# Substitutions in a minibinder against a Weeksellaceae HNH motif protein

Target, an HNH endonuclease signature motif containing protein from Weeksellaceae: MKTKYIKVSVSEKLISAVSKIFNNRPLLISGDCIEWTLFKDKCGYGMMRSNGKVWRAHIFIYTKFYKKELNGLFVLHKCDNPKCVNPEHLFLGTQKDNNIDKMMKGRSKTGKTSKYRFVCYRKDTGKWRVVRTENGINKNYGQFETELEAWDYVQKNILTKQKQNHESGRE

Starting design, a 74-residue minibinder: SELEEYLEWLDYVGMRQGASEEQRELIREHFREFARNSGSLREAFIKFLREEFFIDPRDYERERRRFERWRRRQ

Co-folded model of the target and the binder:
């Protein structure tokens, strides 16, 4: 019979490395998450200053710990905890990857509820929404009575225009 | 004391941010350490609010009045 492993907390080496990158700002260890304790935005993401520049804390730690460019990708949480800054709980993905991850875990209140891009169901209204991320901000384009009406809107008003924005920018 | 008033004010700020009691204790200790290296407690607190909680020094008196209203309701 195999011995069941006791859940291991975050390693001391990892905590030390993360703390150094955050210039010894206070962090709370919660299970295997490393939680931001200072200012958080309305979505629950930690915010910080570094060299006069404002960062979301999880983006800062990911960028500095792994020394990687984001290339238009999102930094997502495996743990679904927006205040977590444990780099081992972070990964790069698209908005679609984030929505899929939340659906698979069953933890998102607004988790993916449609196979159609930019379309989601809202239980609080009983309607279908069209939402697109623009410059890191989710923009609500409207609500529709049916999934197919929302998808029709997406095809006519978003997909025909989207290529110009995605191909132009580097960060 | 002046320090205790600032720590109470930080608890108010932390509660507005949804910080747990455990998280607020860490914030209080962080400010204590920050203030130890400063010559003026008031100036240290103003800087701490700006750097760590994004509270503009120009809004300091408005934020003080918000805290005082909250405190009276306690």
């Amino acid at each position: 019979m195999k011995t069941k492993y006791i859940k291991v907390s975050v390693s001391e080496k990892l905590i030390s490395a993360v703390s150094k990158i955050f210039n010894n700002r206070p962090l709370l260890i919660s299970g295997d998450c490393i939680e931001w304790t200072l200012f958080k935005d309305k979505c629950g993401y930690g915010m910080m200053r570094s060299n006069g520049k404002v960062w979301r804390a999880h983006i800062f730690i990911y960028t500095k710990f792994y020394k990687k460019e984001l290339n238009g990708l999102f930094v997502l949480h495996k743990c679904d905890n927006p205040k977590c800054v444990n780099p081992e709980h972070l990964f790069l993905g698209t908005q679609k990857d984030n929505n899929i991850d939340k659906m698979m875990k069953g933890r998102s209140k607004t988790g993916k509820t449609s196979k159609y891009r930019f379309v989601c169901y809202r239980k609080d209204t009983g309607k279908w929404r069209v939402v697109r991320t623009e410059n890191g901000i989710n923009k609500n384009y409207g609500q529709f009575e049916t999934e197919l009406e929302a998808w029709d809107y997406v095809q006519k008003n978003i997909l025909t225009k989207q290529k110009q924005n995605h191909e132009s920018g580097r960060e | 004391s002046e320090l205790e008033e600032y720590l109470e004010w930080l608890d108010y700020v932390g509660m507005r941010q949804g910080a747990s009691e455990e998280q607020r204790e860490l914030i209080r200790e962080h400010f204590r350490e920050f203030a130890r290296n400063s010559g003026s407690l008031r100036e240290a607190f103003i800087k701490f609010l700006r750097e760590e909680f994004f509270i503009d020094p120009r809004d300091y008196e408005r934020e003080r009045r918000r805290f005082e209203r909250w405190r009276r309701r306690q």

The target site combines strand residues (Leu28, Glu35, Met47, Met48, Arg49 and Val54) with loop residues (Asn24 to Leu27, Trp36 to Lys40, and Lys83). The binder meets it with three helices and the loop after the third. All structures and binding changes come from a computational model, and none is measured.

## 1. Tyrosine at position 19

The first design has tyrosine in place of Ala19, a binder loop residue with no steady target contact. Predicted affinity is far lower than for the starting design, and the model finds no reliable bound arrangement. The loop may lack room for a large ring, but no contacts are available to confirm this. Ala19 stays.

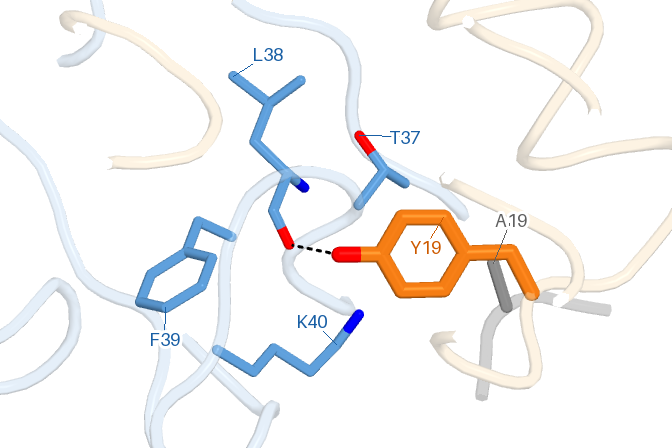
Tyrosine (orange) in place of Ala19 (gray), with target Thr37, Leu38, Phe39 and Lys40 (blue). Throughout, dashed lines are the polar contacts of just the one model drawn; only those that persist from model to model count as bonds in the text.

## 2. Aspartate at position 50

Aspartate goes in place of Arg50, which sits in the binder's third helix with its positive charge close to target Arg49. The substitution is predicted to improve binding. Asp50 forms a salt bridge and a backbone hydrogen bond with Arg49, so the gain probably comes from turning repulsion into attraction. This becomes the best design so far.

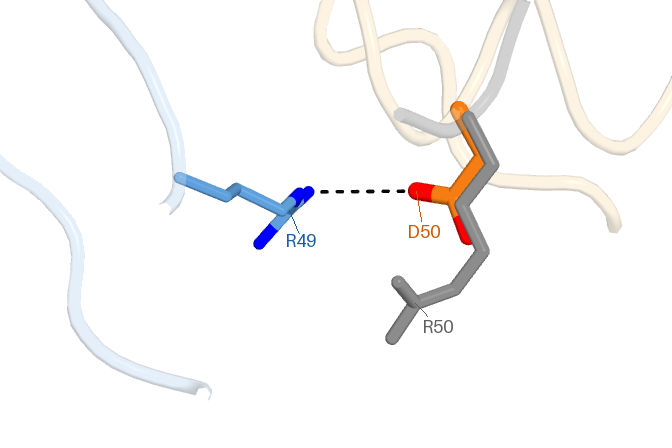
Aspartate in place of Arg50, with target Arg49.

## 3. Tyrosine at position 19, with Asp50

Tyrosine is tried again in place of Ala19, which has no steady contact, now alongside Asp50. This design is expected to be a much weaker binder than the best so far. Once more the binder cannot be placed with confidence, suggesting a problem independent of the charge at position 50. Alanine is retained.

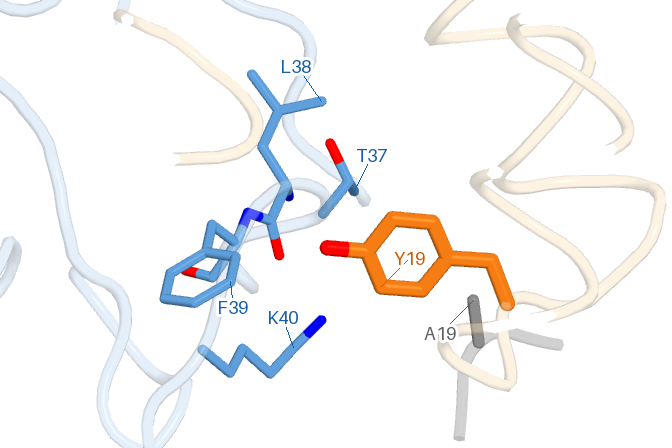
Tyrosine in place of Ala19, with target Thr37 to Lys40.

## 4. Valine at position 27

This design has valine in place of Ile27, a residue of the binder's second helix that only grazes target Thr37 and Leu38. Predicted affinity is higher. Although one carbon smaller, valine packs against both residues, perhaps because it lets the helix settle closer to the target loop. Val27 is carried forward.

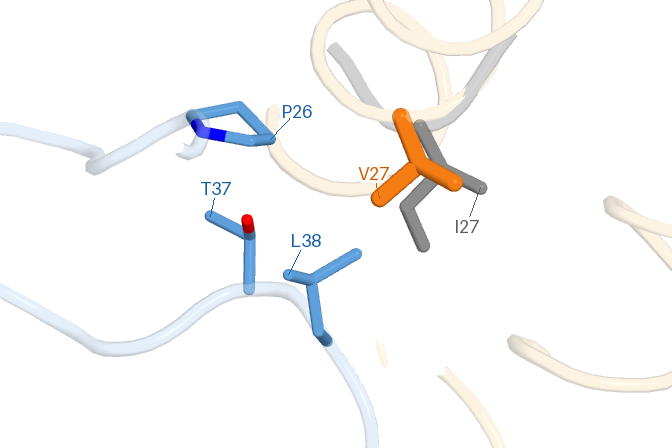
Valine in place of Ile27, with target Pro26, Thr37 and Leu38.

## 5. Alanine at position 38

Alanine goes in place of Ser38, in a binder loop that makes no lasting target contact at this position. The substitution is predicted to be neutral. Alanine makes no steady contact either, which likely explains the result, and serine stays.

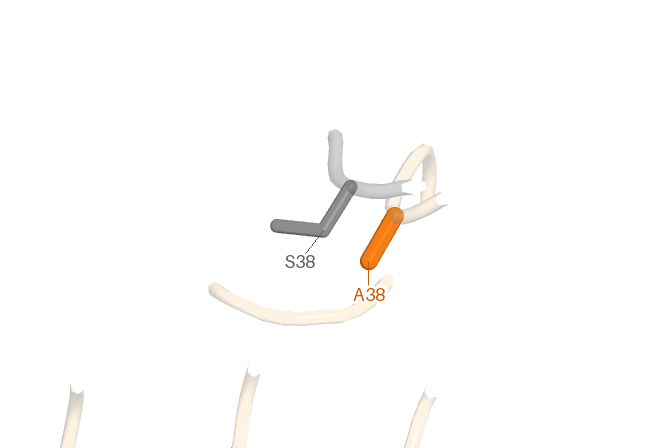
Alanine in place of Ser38, with no target residue near enough to draw.

## 6. Methionine, glutamate and tyrosine at positions 9, 23 and 30

Three substitutions come together: methionine in place of Trp9, glutamate in place of Gln23 and tyrosine in place of His30. Trp9, in the first helix, has no steady target contact. In the second helix, Gln23 packs against target Leu28 and Thr37 and hydrogen-bonds to Glu35, while His30 rests on Pro26.

The design is predicted to bind better. Tyr30 reaches target Arg25 and Leu38 as well as Pro26. Glu23 keeps Thr37 and gains a salt bridge with Lys83, but gives up Leu28 and brings a like charge near Glu35. Met9 stays off the interface. Broader ring packing and the salt bridge could both help, though neither is isolated here. All three substitutions are kept.

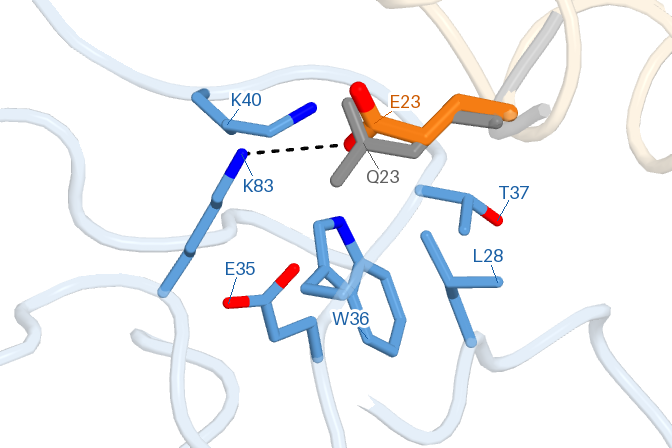
Glutamate in place of Gln23, with target Leu28, Glu35, Thr37 and Lys83 among the residues drawn.

## 7. Alanine at position 53

Alanine goes in place of Phe53, whose ring extends from the third helix onto target Leu38 and Phe39. This is predicted to impair binding. Ala53 only brushes Phe39. Binder Val27 also loses Thr37, and binder Glu52 loses its packing on Leu38 and its backbone hydrogen bond with Phe39. The ring appears to cover a hydrophobic patch and support neighbouring contacts, and it is retained.

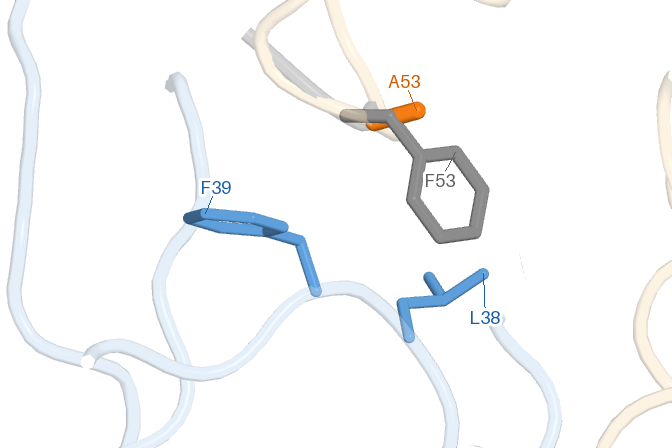
Alanine in place of Phe53, with target Leu38 and Phe39.

## 8. Leucine at position 54

This design has leucine in place of Phe54, a binder loop residue that contacts target Phe39, Met47, Met48, Arg49 and Val54. Predicted affinity is much lower. Leucine reaches neither methionine, and binder Val27 loses Thr37. Hydrophobicity alone seems insufficient here without the reach of a flat ring. Phe54 stays.

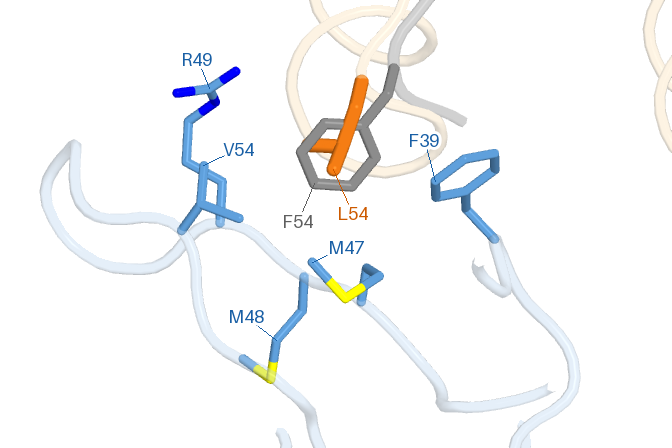
Leucine in place of Phe54, with target Phe39, Met47, Met48, Arg49 and Val54.

## 9. Phenylalanine at position 30

Phenylalanine goes in place of Tyr30, which lies against target Arg25, Pro26 and Leu38. Predicted affinity is about the same. Phe30 keeps all three contacts, suggesting that the ring matters more than the hydroxyl. The backbone hydrogen bond between binder Glu52 and target Phe39 disappears at no evident cost. Tyr30 remains.

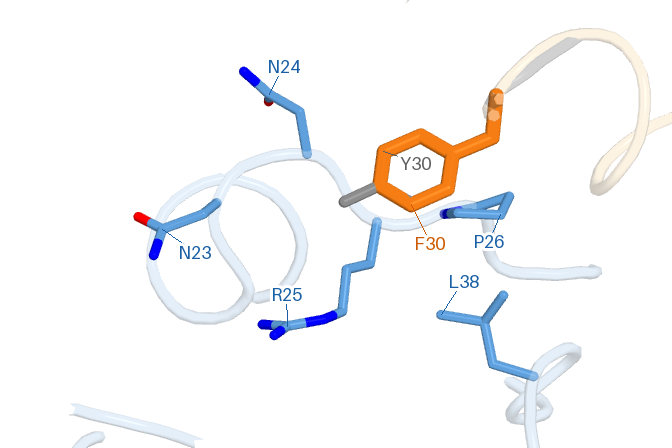
Phenylalanine in place of Tyr30, with target Arg25, Pro26 and Leu38 among the residues drawn.

## 10. Glutamine, tryptophan and lysine at positions 23, 26 and 50

This design has glutamine in place of Glu23, tryptophan in place of Leu26 and lysine in place of Asp50. Glu23 touches target Thr37 and pairs with Lys83 while lying near Glu35. Leu26, also in the second helix, packs against Leu28, and Asp50 pairs with Arg49.

The combination is predicted to be strongly deleterious. Gln23 regains its original contacts but loses the salt bridge, and Trp26 leaves Leu28 for target Lys2 and Thr3. Lys50 makes only marginal contact with Arg49. Losing that charge pair plausibly contributes, given design 2, but the three effects cannot be separated. None of the substitutions is kept.

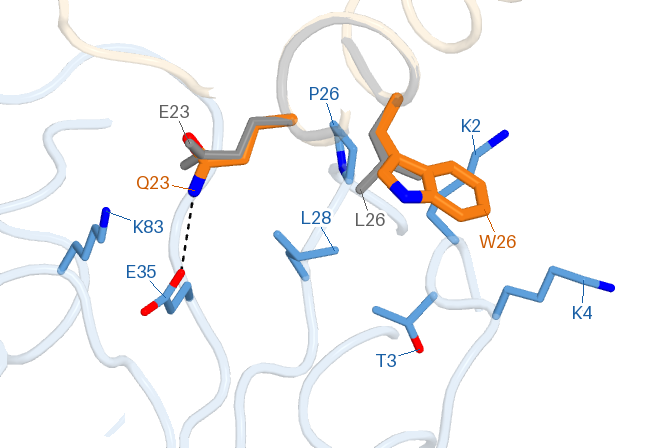
Glutamine in place of Glu23 and tryptophan in place of Leu26, with target Lys2, Thr3, Leu28, Glu35 and Lys83 among the residues drawn.

## 11. Glutamine at position 54

Glutamine goes in place of Phe54, which spans target Phe39, Met47 to Arg49 and Val54. The design is predicted to bind worse. Only the Phe39 contact survives, consistent with a polar amide being a poor match for this largely hydrophobic surface. The contacts do not explain why the predicted loss is smaller than with leucine. Phe54 is retained.

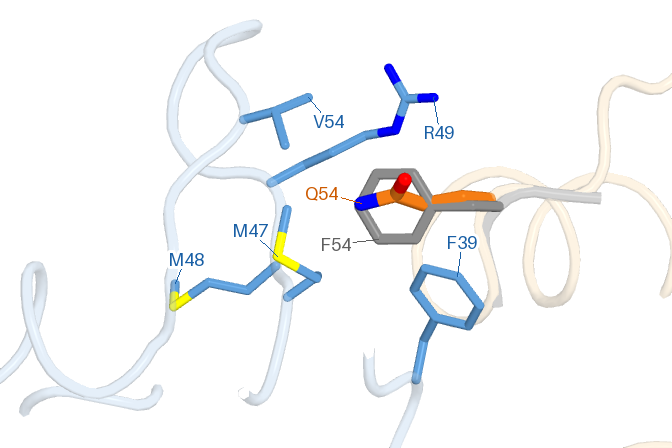
Glutamine in place of Phe54, with target Phe39, Met47, Met48, Arg49 and Val54.

## 12. Asparagine at position 40

Asparagine goes in place of Ser40, another binder loop residue without a steady target contact. Predicted affinity is essentially unchanged. Asn40 also stays clear of the target, as might be expected of a small polar exchange away from the interface. Serine is kept.

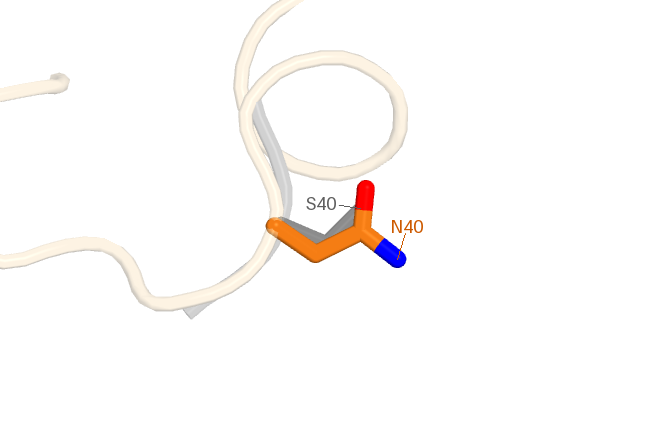
Asparagine in place of Ser40, with no target residue near enough to draw.

## 13. Asparagine at position 17

This design has asparagine in place of Gln17, which reaches from the first helix to pack against target Phe39 and hydrogen-bond to the Lys40 backbone. The change is predicted to be neutral. The shorter amide preserves both interactions, which probably accounts for the tolerance, although binder Glu52 again loses its backbone bond with Phe39. Gln17 stays.

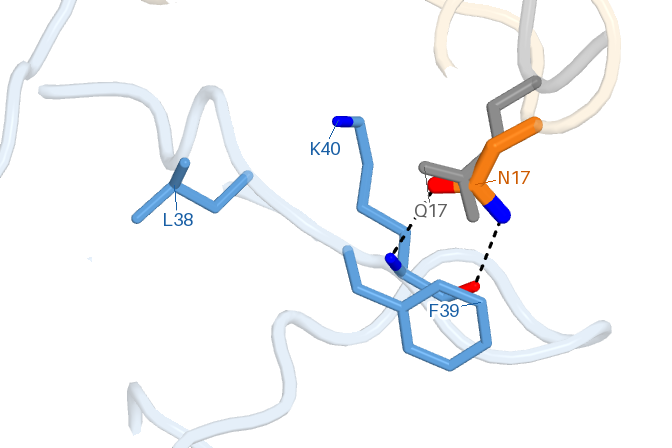
Asparagine in place of Gln17, with target Leu38, Phe39 and Lys40.

## 14. Isoleucine at position 23

Isoleucine goes in place of Glu23, which touches target Thr37 and lies near both Lys83 and Glu35. The design is expected to bind about as well as the best so far. Ile23 packs against Leu28 and Thr37. Added packing and relief from the Glu35 repulsion may offset the lost Lys83 salt bridge. Glu23 remains.

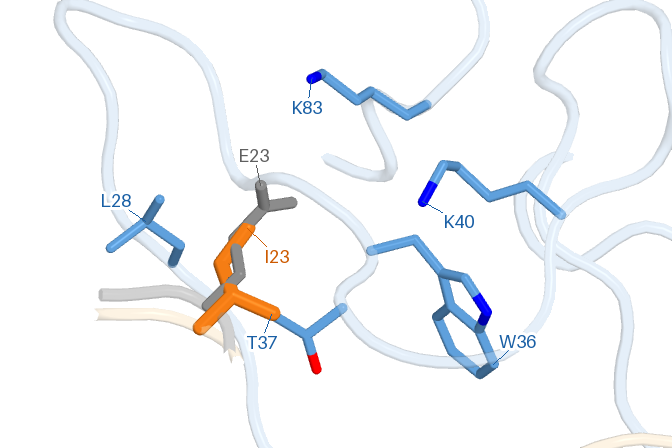
Isoleucine in place of Glu23, with target Leu28, Thr37 and Lys83 among the residues drawn.

## 15. Isoleucine at position 17 and tyrosine at positions 26 and 54

This design has isoleucine in place of Gln17 and tyrosine in place of both Leu26 and Phe54. Gln17 contacts target Phe39 and the Lys40 backbone, Leu26 contacts Leu28, and Phe54 covers Phe39, Met47 to Arg49 and Val54.

It is expected to be a far weaker binder. Ile17 keeps Phe39 but loses the hydrogen bond, and binder Glu52 loses its contacts with Leu38 and Phe39. Yet Tyr26 adds packing on Pro26, and Tyr54 keeps the phenylalanine's contacts while adding a hydrogen bond to the Met48 backbone. The contacts do not readily explain so large a drop, and no single substitution can be blamed. All three are discarded.

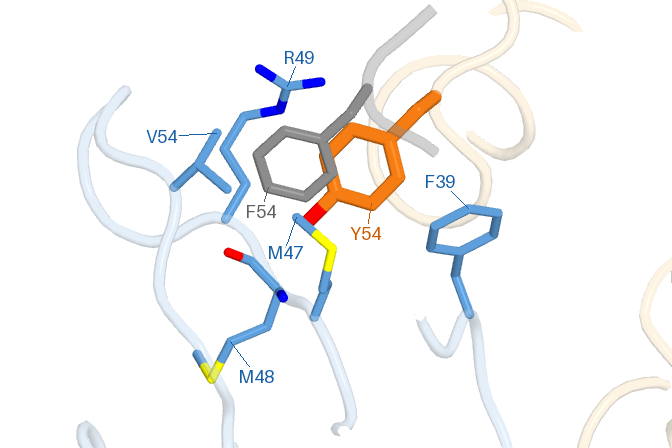
Tyrosine in place of Phe54, with target Phe39, Met47, Met48, Arg49 and Val54.

## The best design

Design 6 is the best overall, carrying Met9, Glu23, Val27, Tyr30 and Asp50. Its interface is modelled with confidence, and its predicted affinity is far higher than that of the starting design.

Final sequence: SELEEYLEMLDYVGMRQGASEEERELVREYFREFARNSGSLREAFIKFLDEEFFIDPRDYERERRRFERWRRRQ

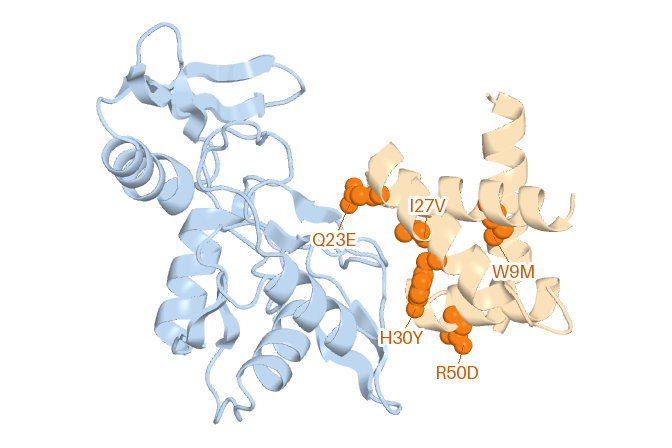
The final complex, with the target pale blue, the binder pale orange and the side chains that differ from the start as orange spheres.

## What this target wants from a binder

The predictions favor a hydrophobic core around target Leu38 and Phe39. Binder Phe53 covers both residues, and Phe54 extends the packing to Met47, Met48, Arg49 and Val54. Valine is preferred over isoleucine at position 27, against Thr37 and Leu38, while tyrosine and phenylalanine serve equally at position 30, over Arg25, Pro26 and Leu38.

Around this core, the predictions favor aspartate at position 50, opposite target Arg49. Position 17 accepts either amide side chain for the hydrogen bond to the Lys40 backbone, and position 23 accepts glutamate or isoleucine. Binder Glu52 pairs with target Arg25, and binder Glu22 and Leu26 pack against Leu28, though none of the three is varied alone. The modest changes at binder positions 38 and 40 make no predicted difference.

The predictions argue against tyrosine at position 19, a positive charge at position 50, and smaller, nonaromatic side chains at positions 53 and 54. Large rings at position 26 call for caution, as they appear only in combinations predicted to bind much worse.